The starting design was a 126-residue nanobody that sat with all three CDRs against a largely helical face of its target, a DinI family protein.

Target: MFVELVYDKRNVAQFPKAAEIIKSELTKRVHHLFTTADVRVKPMQTNSLNTDASKSDKEKLNLMLEEADQ

Starting design: QVQLQESGGGLVQAGGSLRLSCAASERSFSISIMGWFRQGPGKEREFAAAISWSVGETYYADSVKGRFTISRDNDKNTVYLQMNSLKPDDTAVYYCAAADILKASNLLAESGYKYWGQGTQVTVSS

Numbering is sequential along each chain and follows no antibody scheme. All structures and binding effects came from computation, with nothing measured experimentally.

CDR3 laid Ile101 and Leu102 on a hydrophobic patch around target Ile22, while its Asp100 formed a salt bridge with target Arg29. CDR2 covered target Ile21 and the loop from Gln14 to Lys17, and CDR1 reached target Glu25, Arg29 and Ala68.

The first candidate, S52T, was predicted to bind better and became the running best. In CDR2, Ser52 had touched only target Ile21, whereas threonine also reached Phe15. Its extra methyl group probably filled a little space between those hydrophobic side chains.

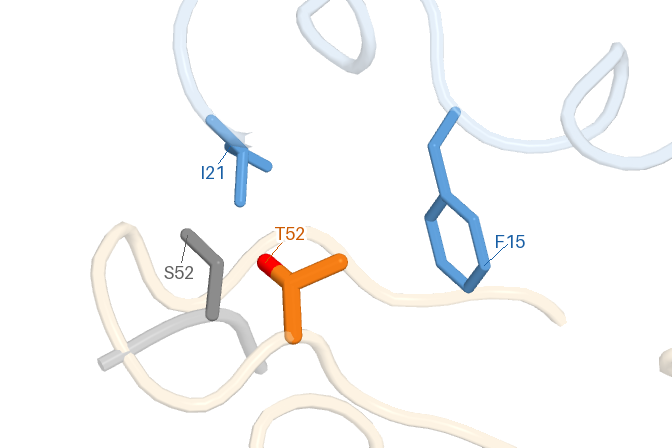
S52T is shown with the old side chain in gray, the new one in orange, and target Phe15 and Ile21 in blue. Only one of the repeated predictions is pictured each time, with dashes for its possible hydrogen bonds; the text follows the consensus of the predictions, so the two can differ.

Adding S30K and Y59F made predicted binding far worse. Lys30 in CDR1 stayed against target Ala68 but lacked serine's hydrogen bond to that backbone. Phe59 in CDR2 shifted from target Gln14 toward Pro16, and binder Thr52 and Glu57 both lost target Phe15. Glu57 also traded its hydrogen bond to the target Lys17 backbone for a salt bridge, so the disturbance extended beyond the edited sites.

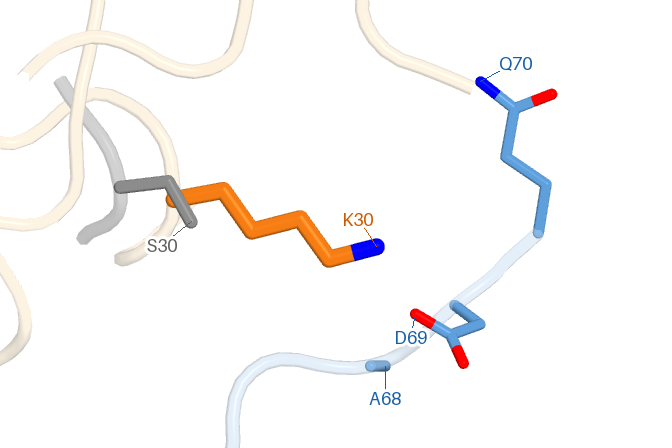
S30K is shown beside target Ala68, Asp69 and Gln70.

Pairing Y59F with Y115F left predicted binding about the same, and neither was kept. Phe59 lay on target Gln14 and Phe15 as tyrosine had, while Phe115 in CDR3 gave up a hydrogen bond to the target Gln70 backbone. Both hydroxyls seemed dispensable, making lysine the likelier culprit in the previous candidate.

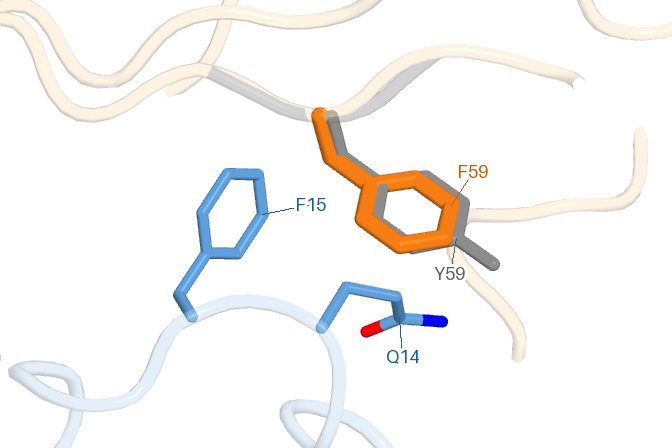
Y59F is shown with target Gln14 and Phe15.

The candidate carrying I33N and Y59P was predicted to bind far worse. It could not be placed reliably, so its contacts were unknown. Binder Ile33 had grazed target Phe15, and Tyr59 had rested against it. A polar amide and a backbone-constraining proline may have been poor substitutes around that ring.

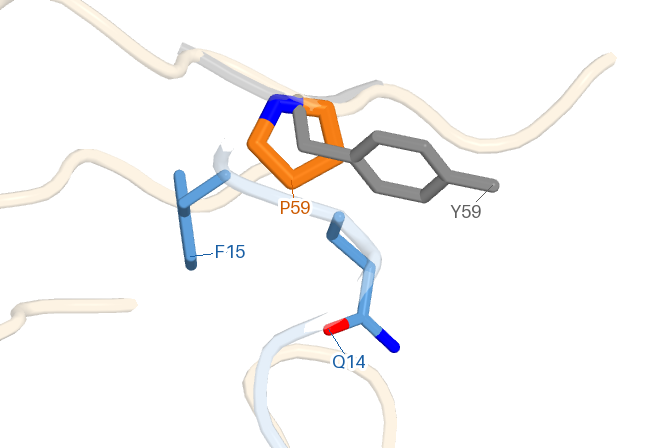
Y59P is shown near target Gln14 and Phe15, with the variant laid onto the earlier design's pose.

With S32T and S105T, the nanobody was predicted to bind better, and both edits were carried forward. Ser32 in CDR1 had no consistent contact in the running best, but threonine settled against target Glu25. Binder Ile101 also gained target Val12 and Ala18. Position 105 in CDR3 only brushed target Asn11 either way, so the contacts pointed toward Thr32, although neither edit was tested alone.

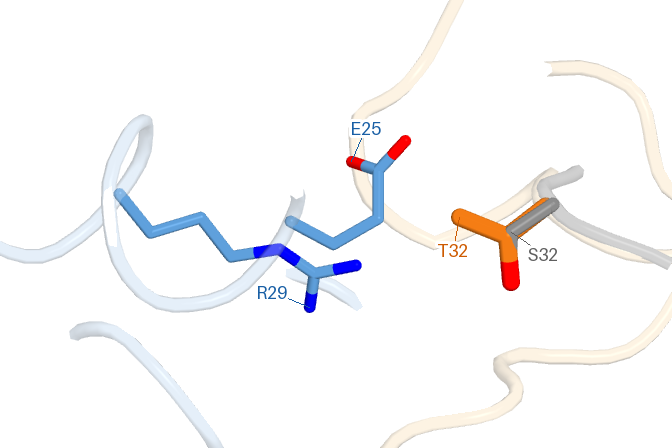
S32T is shown with target Glu25 and Arg29.

Next came S30I and T105I, a pair predicted to bind worse. Ile30 remained on target Ala68 but gave up the backbone hydrogen bond without finding a new partner, while Ile105 still only skimmed target Asn11. The added hydrophobic bulk apparently earned nothing to offset that loss.

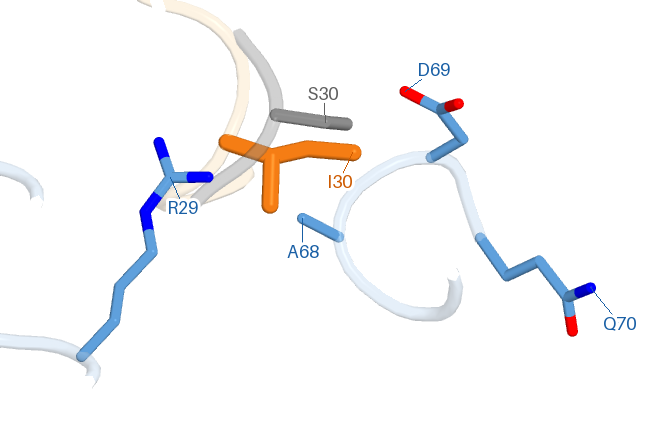
S30I is shown among target Arg29, Ala68, Asp69 and Gln70.

Predicted binding was far worse after E57D and G112S. Glu57 in CDR2 had lain along target Phe15 and Lys17 and hydrogen-bonded to the Lys17 backbone. Aspartate, equally charged but one methylene shorter, kept only the packing against Lys17. Since binder position 112 made no lasting contact in either form, lost reach at 57 was the more plausible cause.

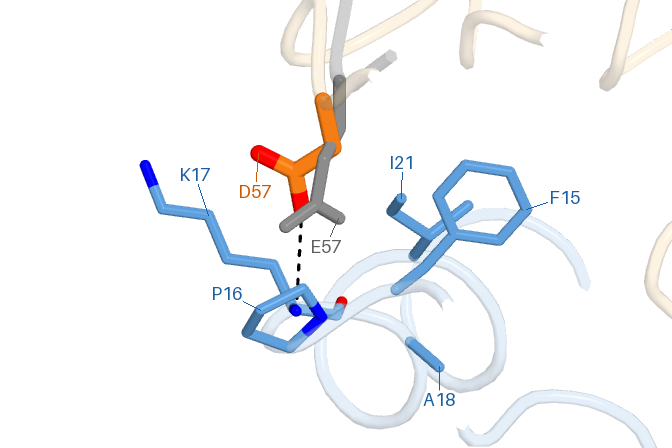
E57D is shown with target Phe15, Pro16, Lys17, Ala18 and Ile21.

T32H with A104W was also predicted to bind far worse, and no dependable binding geometry emerged. Binder Thr32 had sat against target Glu25, and the backbone of Ala104 in CDR3 had hydrogen-bonded to target Asn11. One or both sites may have lacked room for a ring.

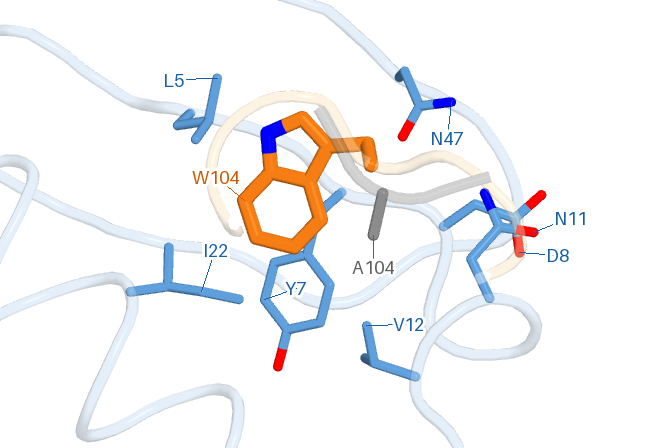
A104W is shown with target residues including Tyr7, Asn11, Val12 and Ile22.

S30Y and L102V together gave better predicted binding and joined the running best. Tyr30 lost serine's hydrogen bond, as lysine and isoleucine had, but spread across target Arg29, Glu67 and Ala68, which may have repaid the loss. The smaller Val102 held target Ile22 and Arg29 while releasing Leu26. Elsewhere in CDR3, Ala104 gained target Tyr7 and Lys114 bonded to the target Gln70 backbone, although Ile101 lost target Val12 and Ile21. Either edit could have driven the gain.

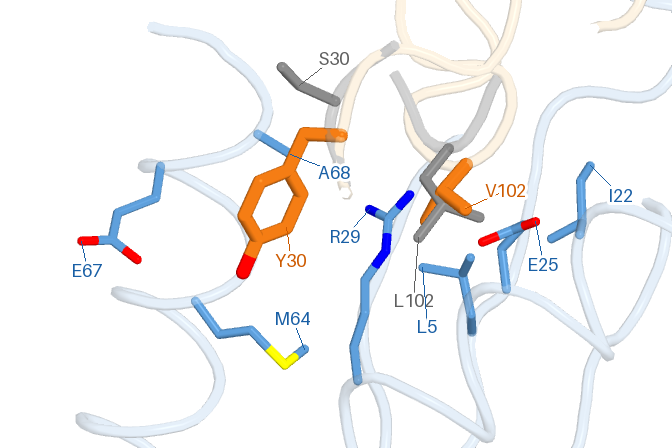
L102V and S30Y are shown with target residues including Ile22, Arg29, Glu67 and Ala68.

F29L with A109G made no appreciable difference to predicted binding and was set aside. Leu29 in CDR1 lost the ring's contact with target Arg29 but preserved the hydrogen bond from its own backbone to that residue. Binder position 109 had no stable partner before or after.

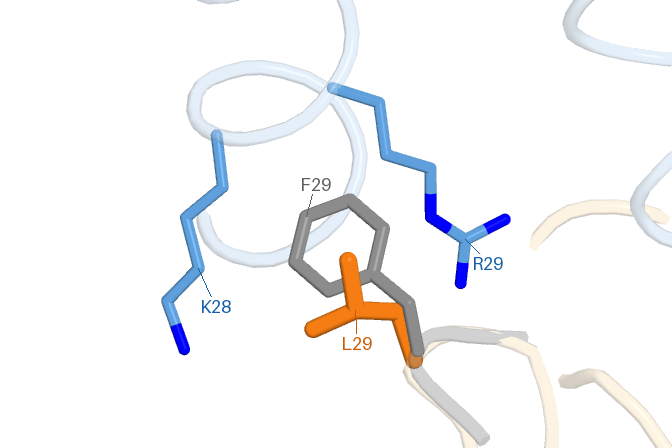
F29L is shown beside target Lys28 and Arg29.

On its own, F29L was again predicted to bind about as well as the running best. Its backbone bond to target Arg29 persisted, suggesting that the ring contributed little. In both candidates, binder Lys114 lost its bond to target Gln70 at no evident cost.

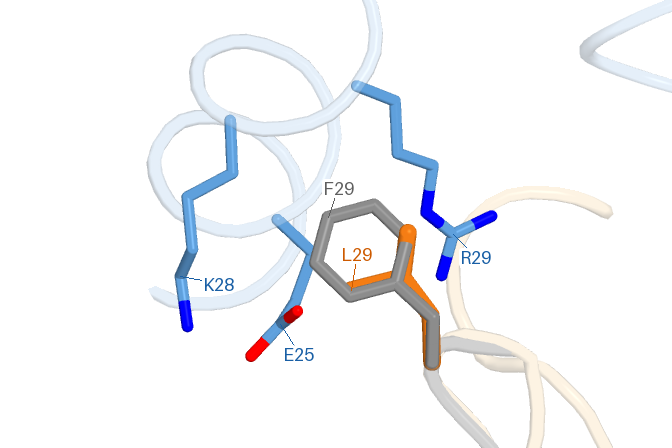
F29L is shown with target Glu25, Lys28 and Arg29.

The neighboring edits E57P and T58L yielded a candidate predicted to bind far worse. Proline retained none of Glu57's hold on target Phe15 and Lys17. Leu58 leaned more fully on Phe15 than threonine had, but binder Ile33 and Thr52 lost that ring. As with aspartate, the result suggested that position 57 needed glutamate's reach to the target backbone.

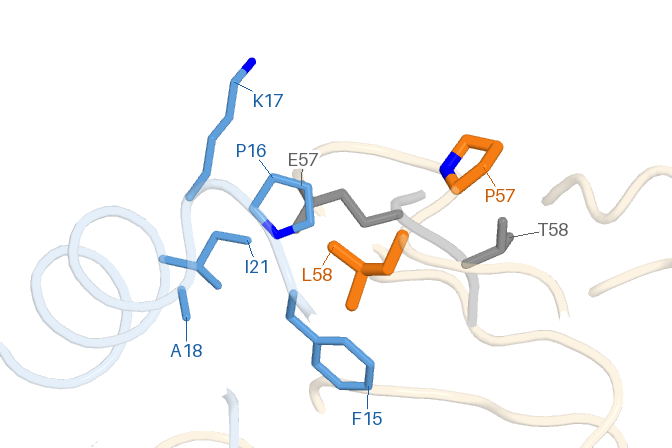
E57P and T58L are shown with target Phe15, Pro16, Lys17, Ala18 and Ile21.

T32S and V102L, which restored two starting residues, were together predicted to bind worse. Ser32 still touched target Glu25, and Leu102 added target Glu25 and Leu26, yet binder Ala104 lost target Tyr7. The larger leucine may have changed how CDR3 was seated. At least one of Thr32 and Val102 evidently helped, though the pair could not reveal which.

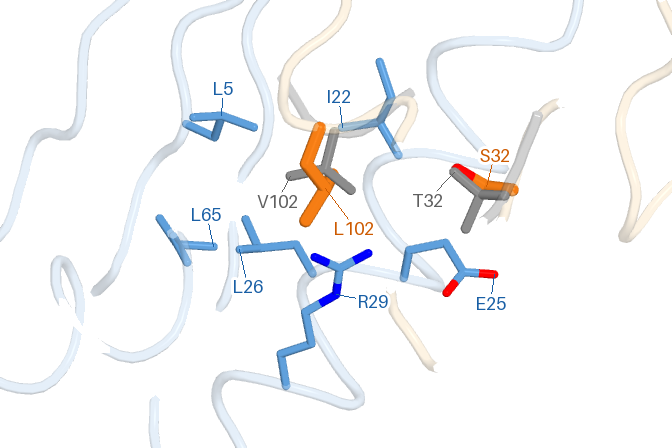
V102L and T32S are shown with target residues including Ile22, Glu25, Leu26 and Arg29.

Combining F29L with E110P left the binding prediction essentially unchanged. Leu29 once more kept only its backbone bond to target Arg29, and neither glutamate nor proline at CDR3 position 110 steadily engaged the target.

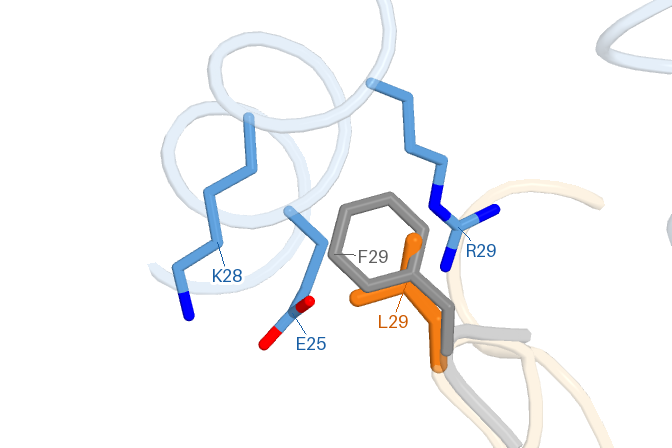
F29L is shown near target Glu25, Lys28 and Arg29.

The single edit F29H was predicted to bind much like the running best and was not adopted. Histidine, like leucine, kept the backbone bond to target Arg29 without the packing. Binder Lys103 gained a salt bridge to target Glu67 while Lys114 let go of target Gln70, with no apparent net benefit.

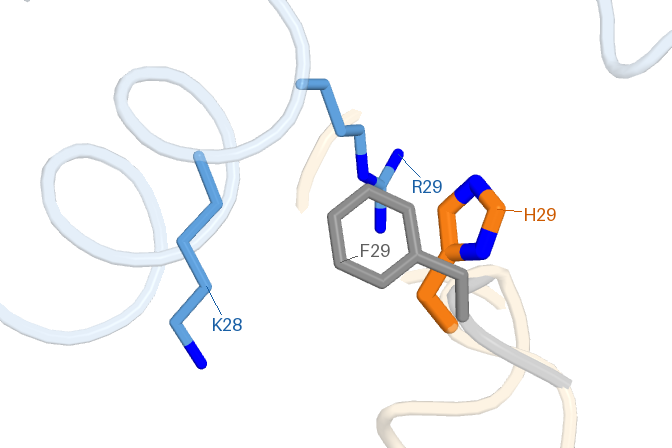
F29H is shown beside target Lys28 and Arg29.

For W53L with E110P, predicted binding stayed about level, and the running best stood. Neither position 53 in CDR2 nor 110 in CDR3 held a persistent target contact in either form, which probably explained their tolerance.

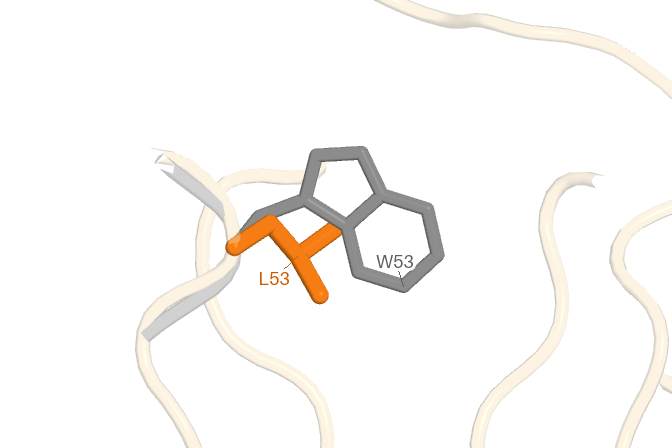
W53L is shown with no target residue close enough to be drawn.

The overall best design carried S30Y, S32T, S52T, L102V and S105T. It was predicted to bind far better than the starting nanobody, with a confidently modelled interface.

Final design: QVQLQESGGGLVQAGGSLRLSCAASERSFYITIMGWFRQGPGKEREFAAAITWSVGETYYADSVKGRFTISRDNDKNTVYLQMNSLKPDDTAVYYCAAADIVKATNLLAESGYKYWGQGTQVTVSS

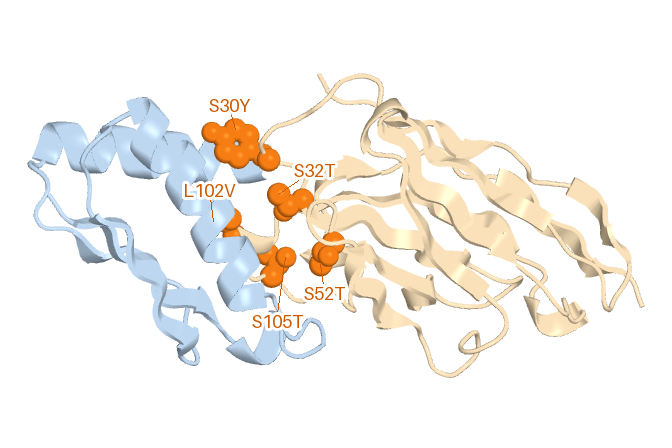
The whole final complex is shown with the target in pale blue, the binder in pale orange, and side chains that differ from the start as orange spheres.

The predictions favored a binder that surrounded target Phe15 with Ile33, Thr52, Leu107 and an aromatic ring at 59, with Glu57 long enough to reach the target Lys17 backbone. On the helical face, they favored Ile101 and a compact Val102 against target Ile22, threonine at 32 against target Glu25, and a broad tyrosine at 30 across target Arg29, Glu67 and Ala68. Binder Asp100 and Lys103 supplied salt bridges to target Arg29 and Asp69 respectively, though neither was varied. Binder positions 29, 53, 109, 110 and 115 tolerated the substitutions tried.

The edits to avoid, all inferred from paired changes, were aspartate or proline at 57, lysine or isoleucine at 30, bulky rings at 32 and 104, and asparagine at 33 with proline at 59.